Target, YunG from Bacillus cereus: MNLIKRKRIYEALIKSWSIETSSKWTLENPAKGQCGVTALVVQDICGGKINKTKFGEEWHFYNLIDGKVFDFTETQFNEEVNYMGVKSNREEALADTNKTQYSILKEKIMKEFKLSFDS

Starting nanobody, numbered sequentially along the chain: EVQLQASGGGLVQAGGSLRLSCAASGRTSNIVAMAWFRQAPGKEREFVTAITWAGGSTSYTDSVKGRFTISRDNAKNTVYLEMNSLKPEDTAVYYCATNVGYYDEDTGRPVITIYWGQGTQVTVSS

Structure prediction before any mutation:
Amino acid sequence: MNLIKRKRIYEALIKSWSIETSSKWTLENPAKGQCGVTALVVQDICGGKINKTKFGEEWHFYNLIDGKVFDFTETQFNEEVNYMGVKSNREEALADTNKTQYSILKEKIMKEFKLSFDS
Amino acid sequence: EVQLQASGGGLVQAGGSLRLSCAASGRTSNIVAMAWFRQAPGKEREFVTAITWAGGSTSYTDSVKGRFTISRDNAKNTVYLEMNSLKPEDTAVYYCATNVGYYDEDTGRPVITIYWGQGTQVTVSS
């Protein structure tokens, strides 16, 4: 995925994240708790696979697209993530979030993504 | 790069109302959300409320729910805080804040930056 596409996706994501897509959303850390819901929506847009890695005691979900790691929610951490490449799937990522949060993020990002294309 | 100017503070009796405003200037095109924080004497600064810029999604700390309302005017790059049923424990310096998110093309990494206003004093007398 080229730099232009990564930039457009991230800018749409950060505008779309809210308390409605993660109960842990804050001004200081808008990506907090967004990794499962974000991995699902990024896979919807870009295809590829969902992988997971351990960060502390919890699983962290991210995307593998064309053999490359993409972690749009890495800003939630103040340490570097060690991407262990453990395979995951949509079912596991959805269990980390819920259908309501996923639907809300998907709707918001599609609106933001279309506006970016149209302008 | 973003400058925030808060205003509307003052002295008010318990049960009264105030309206704060915070105008953003400078590089405002990438504003993600705006928020109010407050700091009472001898206490740490605490979150009060936030609103997302594009979607208008709001959140509130429990102690102000039902009494405070955040709103925005995107055309004026301004956020408002309507404070009703004020209590002496609401006495604090109120700070507005904003976050700006972008993708750093040099590092290939996402970045979030927070800008803070100078604050405006709210004093609620009993």

The site spanned a helical face of YunG, running from L3 to I14, and a neighbouring loop bearing W25, L27 and E28. The binder's CDR3 lay along the helix and reached target E74 and T75, while CDR1, CDR2 and framework residue F37 met the loop. All structures and binding effects here were computed, not measured.

Round 1 made the replacements N30H in CDR1 and G55Y in CDR2, which, per the model, probably raised affinity. Neither original residue had a steady contact. H30 only grazed target E11, but Y55 packed against target K15, S16 and K108 and hydrogen-bonded to E112 and the K108 backbone. Tyrosine offers both a broad ring and a polar tip, so it seemed the likelier contributor, though it was not tested alone. Both replacements entered the baseline.

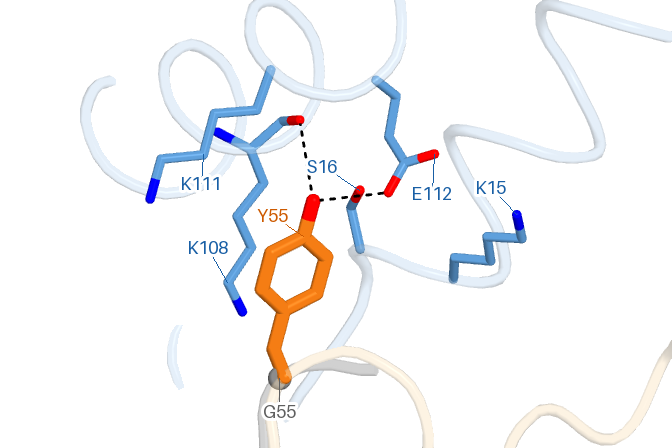
G55Y beside target K15, S16, K108 and E112, with the old side chain gray, the new one orange and target residues blue. Each close-up shows one of several predicted models, with close polar atoms joined by dashes; the text goes by what most predictions agree on, which may be fewer bonds.

Round 2 tried A35Q in CDR1 and S57N in CDR2, and predicted affinity fell sharply. Q35 still met target L27, while N57 gave up serine's faint contact with target S18, I19 and E20. Binder A33 and A50 shifted from target W25 to L27, suggesting that the larger side chains had displaced the binder. The baseline stood.

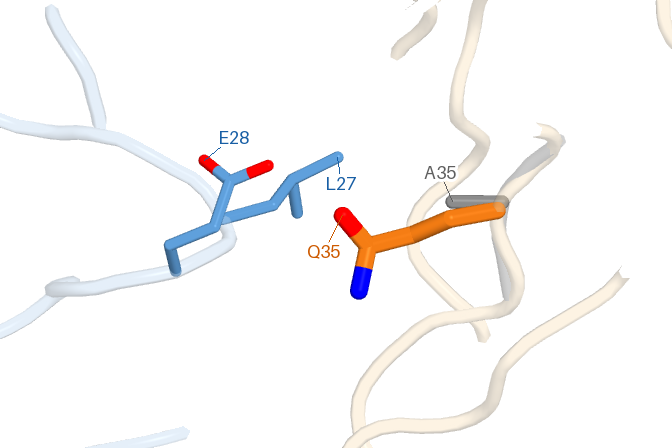
A35Q near target L27 and E28, with the old binder laid onto the new pose.

Round 3 paired A50V in CDR2 with N99G in CDR3, leaving the modelled interaction essentially unaffected. Valine packed on target W25 as alanine had. Glycine lost asparagine's hydrogen bond to the target L27 backbone and most of its packing, so that bond was apparently dispensable, unless valine compensated. Neither was kept.

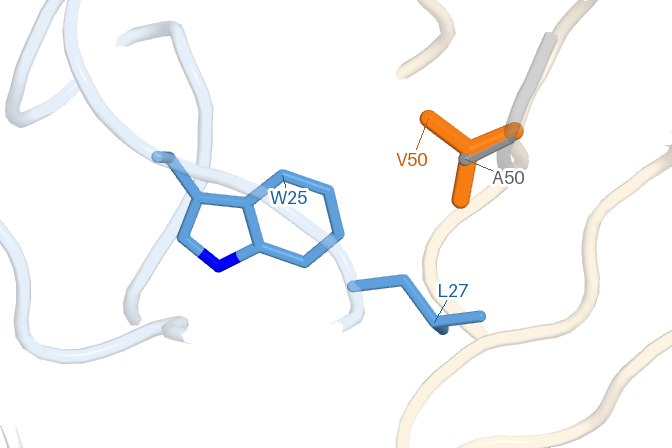
A50V beside target W25 and L27.

Round 4 combined V32S in CDR1 with Y102D and V111P in CDR3, and the baseline remained by far the better predicted binder. S32 still touched target I14, but the CDR3 positions lost their light contact with Y10, and binder Y55 left target K15 and S16. Serine is a poor partner for isoleucine, and proline may have strained the loop, but the causes could not be separated.

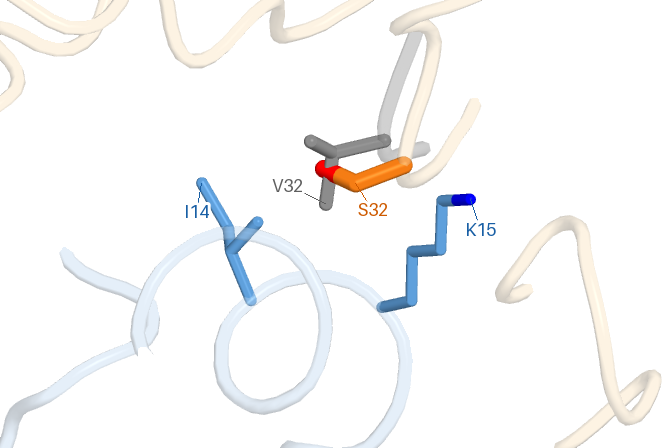
V32S beside target I14 and K15.

Round 5 introduced V32I, A35P and Y55L, and the computed verdict was strongly destabilizing for binding. The variant could not be placed reliably, leaving no new contacts to read. Leucine could not make Y55's side-chain hydrogen bonds, and proline may have distorted the strand facing target L27. The baseline was retained.

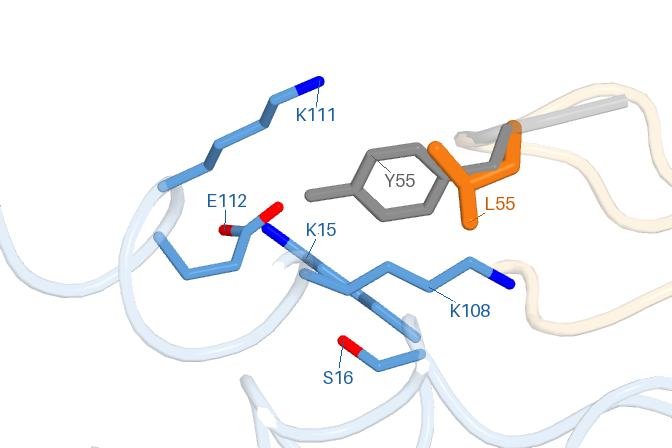
Y55L near target K15, S16, K108 and E112, with the variant laid onto the earlier design's pose.

In round 6, V32W, A33L and N99I probably lowered affinity greatly, according to the model. No dependable binding arrangement emerged. The original residues had rested against target I14, W25 and L27, respectively, and enlarging them together may have overfilled the interface. All were discarded.

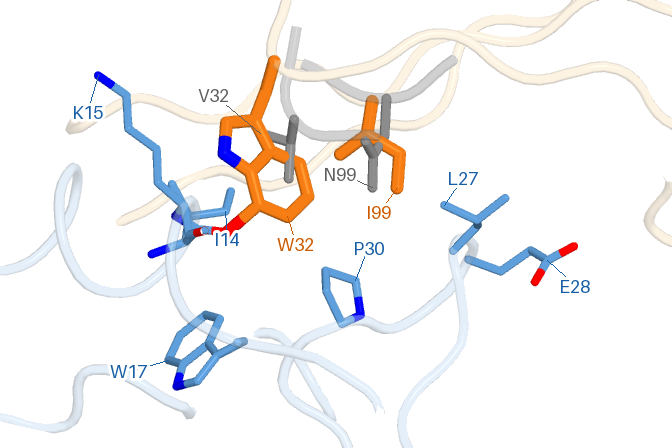
V32W and N99I near target I14, W17, L27 and P30.

Round 7 tested Y55D, N99R and P110R, and predicted affinity dropped steeply. D55 traded tyrosine's packing for a salt bridge with target K108, but sat near the like-charged E20. R99 hydrogen-bonded to the backbone of target L27 and E28. R110, in CDR3, kept proline's packing partners and paired with target E74, while binder R109 lost its salt bridges to E74 and E80. The new polar contacts presumably could not repay those losses and the cost of burying charge. The baseline held.

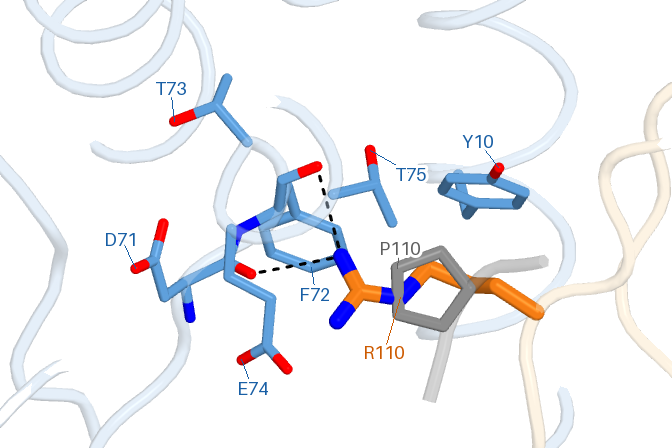
P110R among target Y10, D71, F72, E74 and T75.

Round 8 brought A33K together with Y103T and G108S in CDR3, and the modelled interaction suffered severely. The complex was too uncertain to interpret. Lysine put a long, charged chain where alanine had met target W25, and threonine removed a ring that had covered target L3, R6, K7 and Y10. Either could have been costly, and nothing was carried forward.

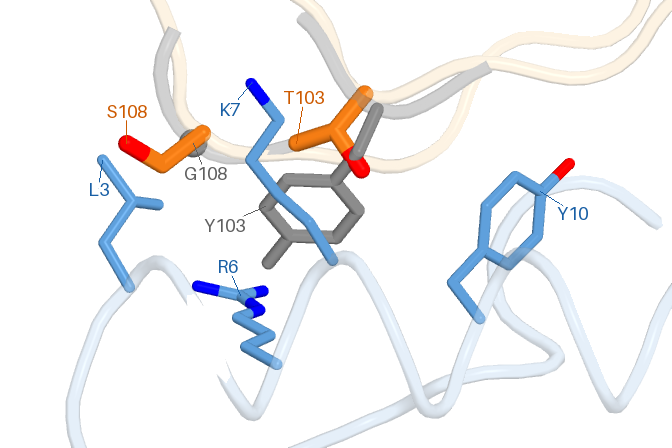
Y103T and G108S near target L3, R6, K7 and Y10.

Round 9 made S57A and T58R in CDR2 and I112V in CDR3, and the variant roughly matched the baseline as a predicted binder. Positions 57 and 58 stayed at the fringe of the target's S18 to E20 stretch. V112 kept target P30 and T75 but no longer packed on I14. These contacts appeared to tolerate change, and the baseline stayed.

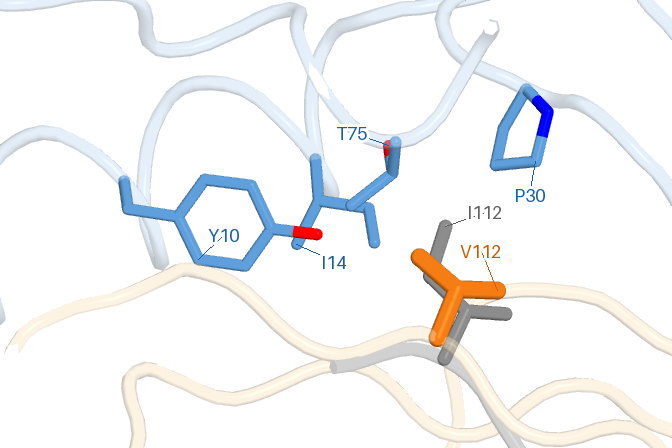
I112V among target Y10, I14, P30 and T75.

Round 10 applied A35V, S57F and S59N, a set computed to be heavily destabilizing for binding and therefore dropped. The model found no trustworthy fit. A35 had packed on target L27 and S59 on I19, with S57 close by. Like the earlier variants altering position 35, this one hinted at little room there, although phenylalanine at 57 could equally have crowded the target loop.

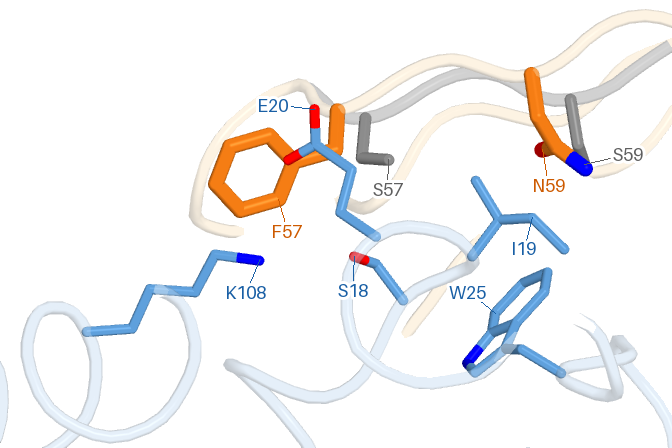
S57F and S59N near target S18, I19, E20 and W25.

Round 11 made T52Y and T58I in CDR2, which the model suggested would greatly weaken binding. Y52 kept threonine's contact with target W25, added S18 and hydrogen-bonded to the I19 backbone, while I58 made no steady contact. However, binder A50 lost W25, Y55 lost S16 and S59 lost I19. The new ring may have won its contacts by pushing its neighbours away. The pair was rejected.

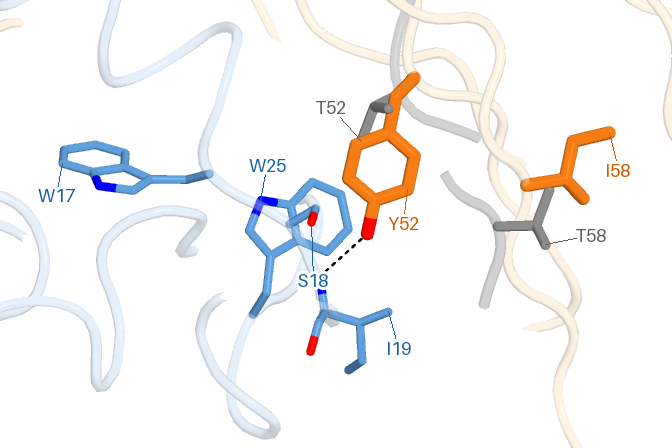
T52Y and T58I near target W17, S18, I19 and W25.

With S59L and Y102V in round 12, predicted affinity stayed about the same. Leucine extended position 59 from target I19 to W25, and V102 brushed Y10 as tyrosine had. Binder Y55 exchanged packing on target K15 and S16 for E112, so gains and losses may have cancelled. The baseline was unchanged.

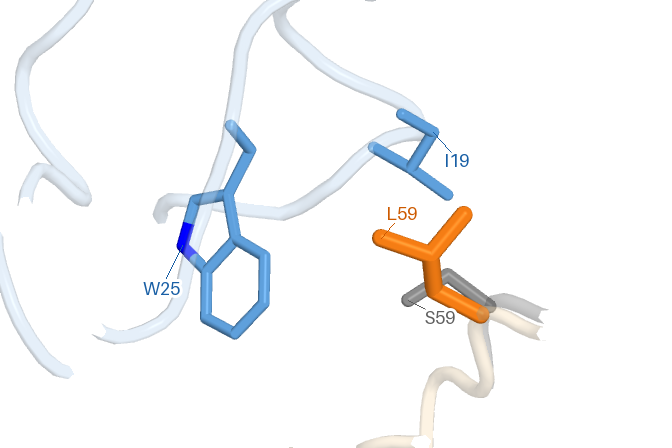
S59L beside target I19 and W25.

Round 13 tried Y103W and V111M, with little effect on the modelled interaction. Tryptophan covered the same target residues as tyrosine, L3, R6, K7 and Y10, without the hydrogen bond to R6. M111 remained peripheral, and binder E105 lost target L3. The tyrosine hydroxyl therefore seemed unnecessary, but neither replacement was adopted.

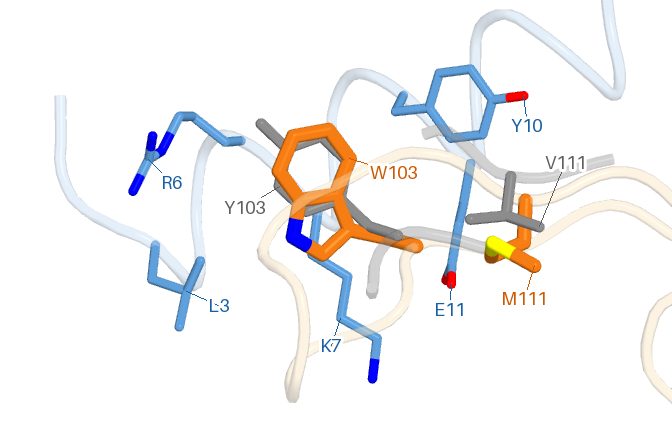
Y103W and V111M near target L3, R6, K7 and Y10.

Round 14 paired Y103W with I114V, also in CDR3, and the variant was predicted to bind about as well as the baseline. W103 again covered the helix, now with a backbone hydrogen bond to target E11. The shorter V114 kept target E28 but lost L27. A larger ring again brought no evident advantage, and the baseline stood.

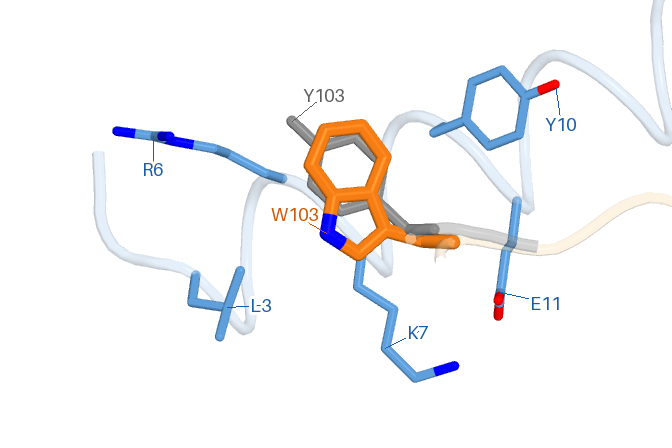
Y103W against target L3, R6, K7, Y10 and E11.

Round 15 combined G101P, Y103V and G108V in CDR3, and the computed verdict was destabilizing for binding. P101 packed on target I14 and V108 on L3, R6 and K7, where the glycines had hardly touched. V103, however, reached only K7, and binder Y55 lost K15 and S16. Valine may have been too short at 103, or the loop may have needed its flexible glycines. The set was not kept.

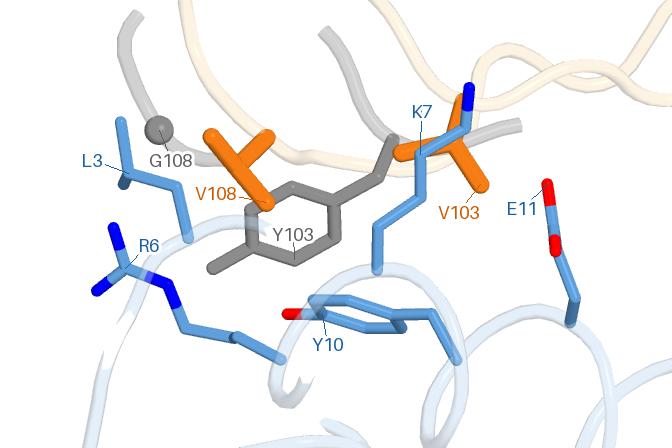
Y103V and G108V near target L3, R6, K7 and Y10.

Round 16 made Y103L, E105L and I112V in CDR3, which probably increased affinity, by the model's account. L103 gave up target R6 but kept L3, K7 and Y10, and its backbone hydrogen-bonded to K7 and E11. L105 packed on target L3, I4 and K7, where glutamate had packed only on L3. V112 made only light contact, and binder Y102 gained target E11. Leucine plausibly suited this nonpolar patch, including the hydrocarbon stem of K7, though no replacement was isolated. All three joined the baseline.

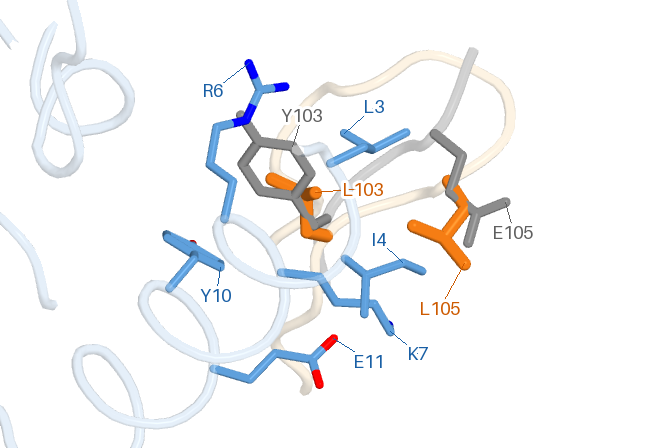
Y103L and E105L against target L3, I4, K7, Y10 and E11.

Round 17 tested L103F and I114V, and predicted affinity held roughly level. Phenylalanine regained target R6 but lost the backbone hydrogen bond to K7, and V114 again let go of L27. Position 103 seemed to accept either a ring or leucine, and the baseline was retained.

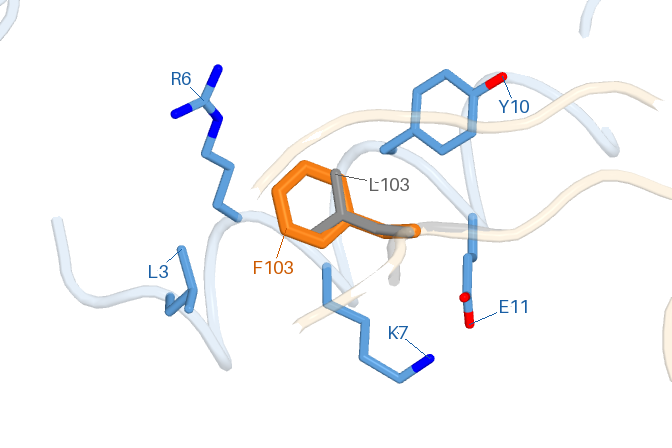
L103F against target L3, R6, K7, Y10 and E11.

The best design was the round 16 variant, carrying N30H, G55Y, Y103L, E105L and I112V. It had a confidently modelled interface and was predicted to bind far better than the starting nanobody.

Final sequence: EVQLQASGGGLVQAGGSLRLSCAASGRTSHIVAMAWFRQAPGKEREFVTAITWAYGSTSYTDSVKGRFTISRDNAKNTVYLEMNSLKPEDTAVYYCATNVGYLDLDTGRPVVTIYWGQGTQVTVSS

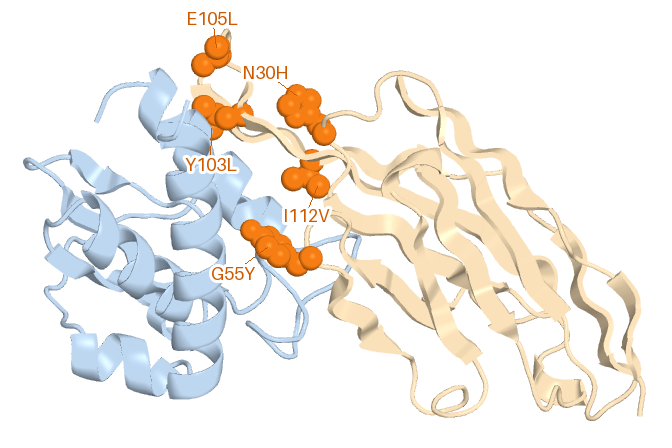
The final complex, with the target pale blue, the binder pale orange and side chains differing from the start as orange spheres.

Taken together, the predictions favored nonpolar cover for the target's L3, I4, K7 and Y10: leucine or an aromatic residue at binder position 103, with leucine at 105. They also favored tyrosine at 55, packing by target K108 and hydrogen-bonding to E112. Between these anchors, they favored keeping compact binder residues, with V32 on target I14, A33 and T52 on W25, and A35 on L27, alongside P110 on Y10 and T75. Conservative changes at 50, 112 and 114 appeared tolerable.

Because replacements always came in groups, the warnings remained inferences. The predictions disfavored added bulk at binder positions 32, 33, 35 and 52, short branched residues at 103, loss of the tyrosine at 55, and new charges inside the interface. Above all, they favored keeping the existing fit, since variants that gained contacts while dislodging their neighbours often fared worse.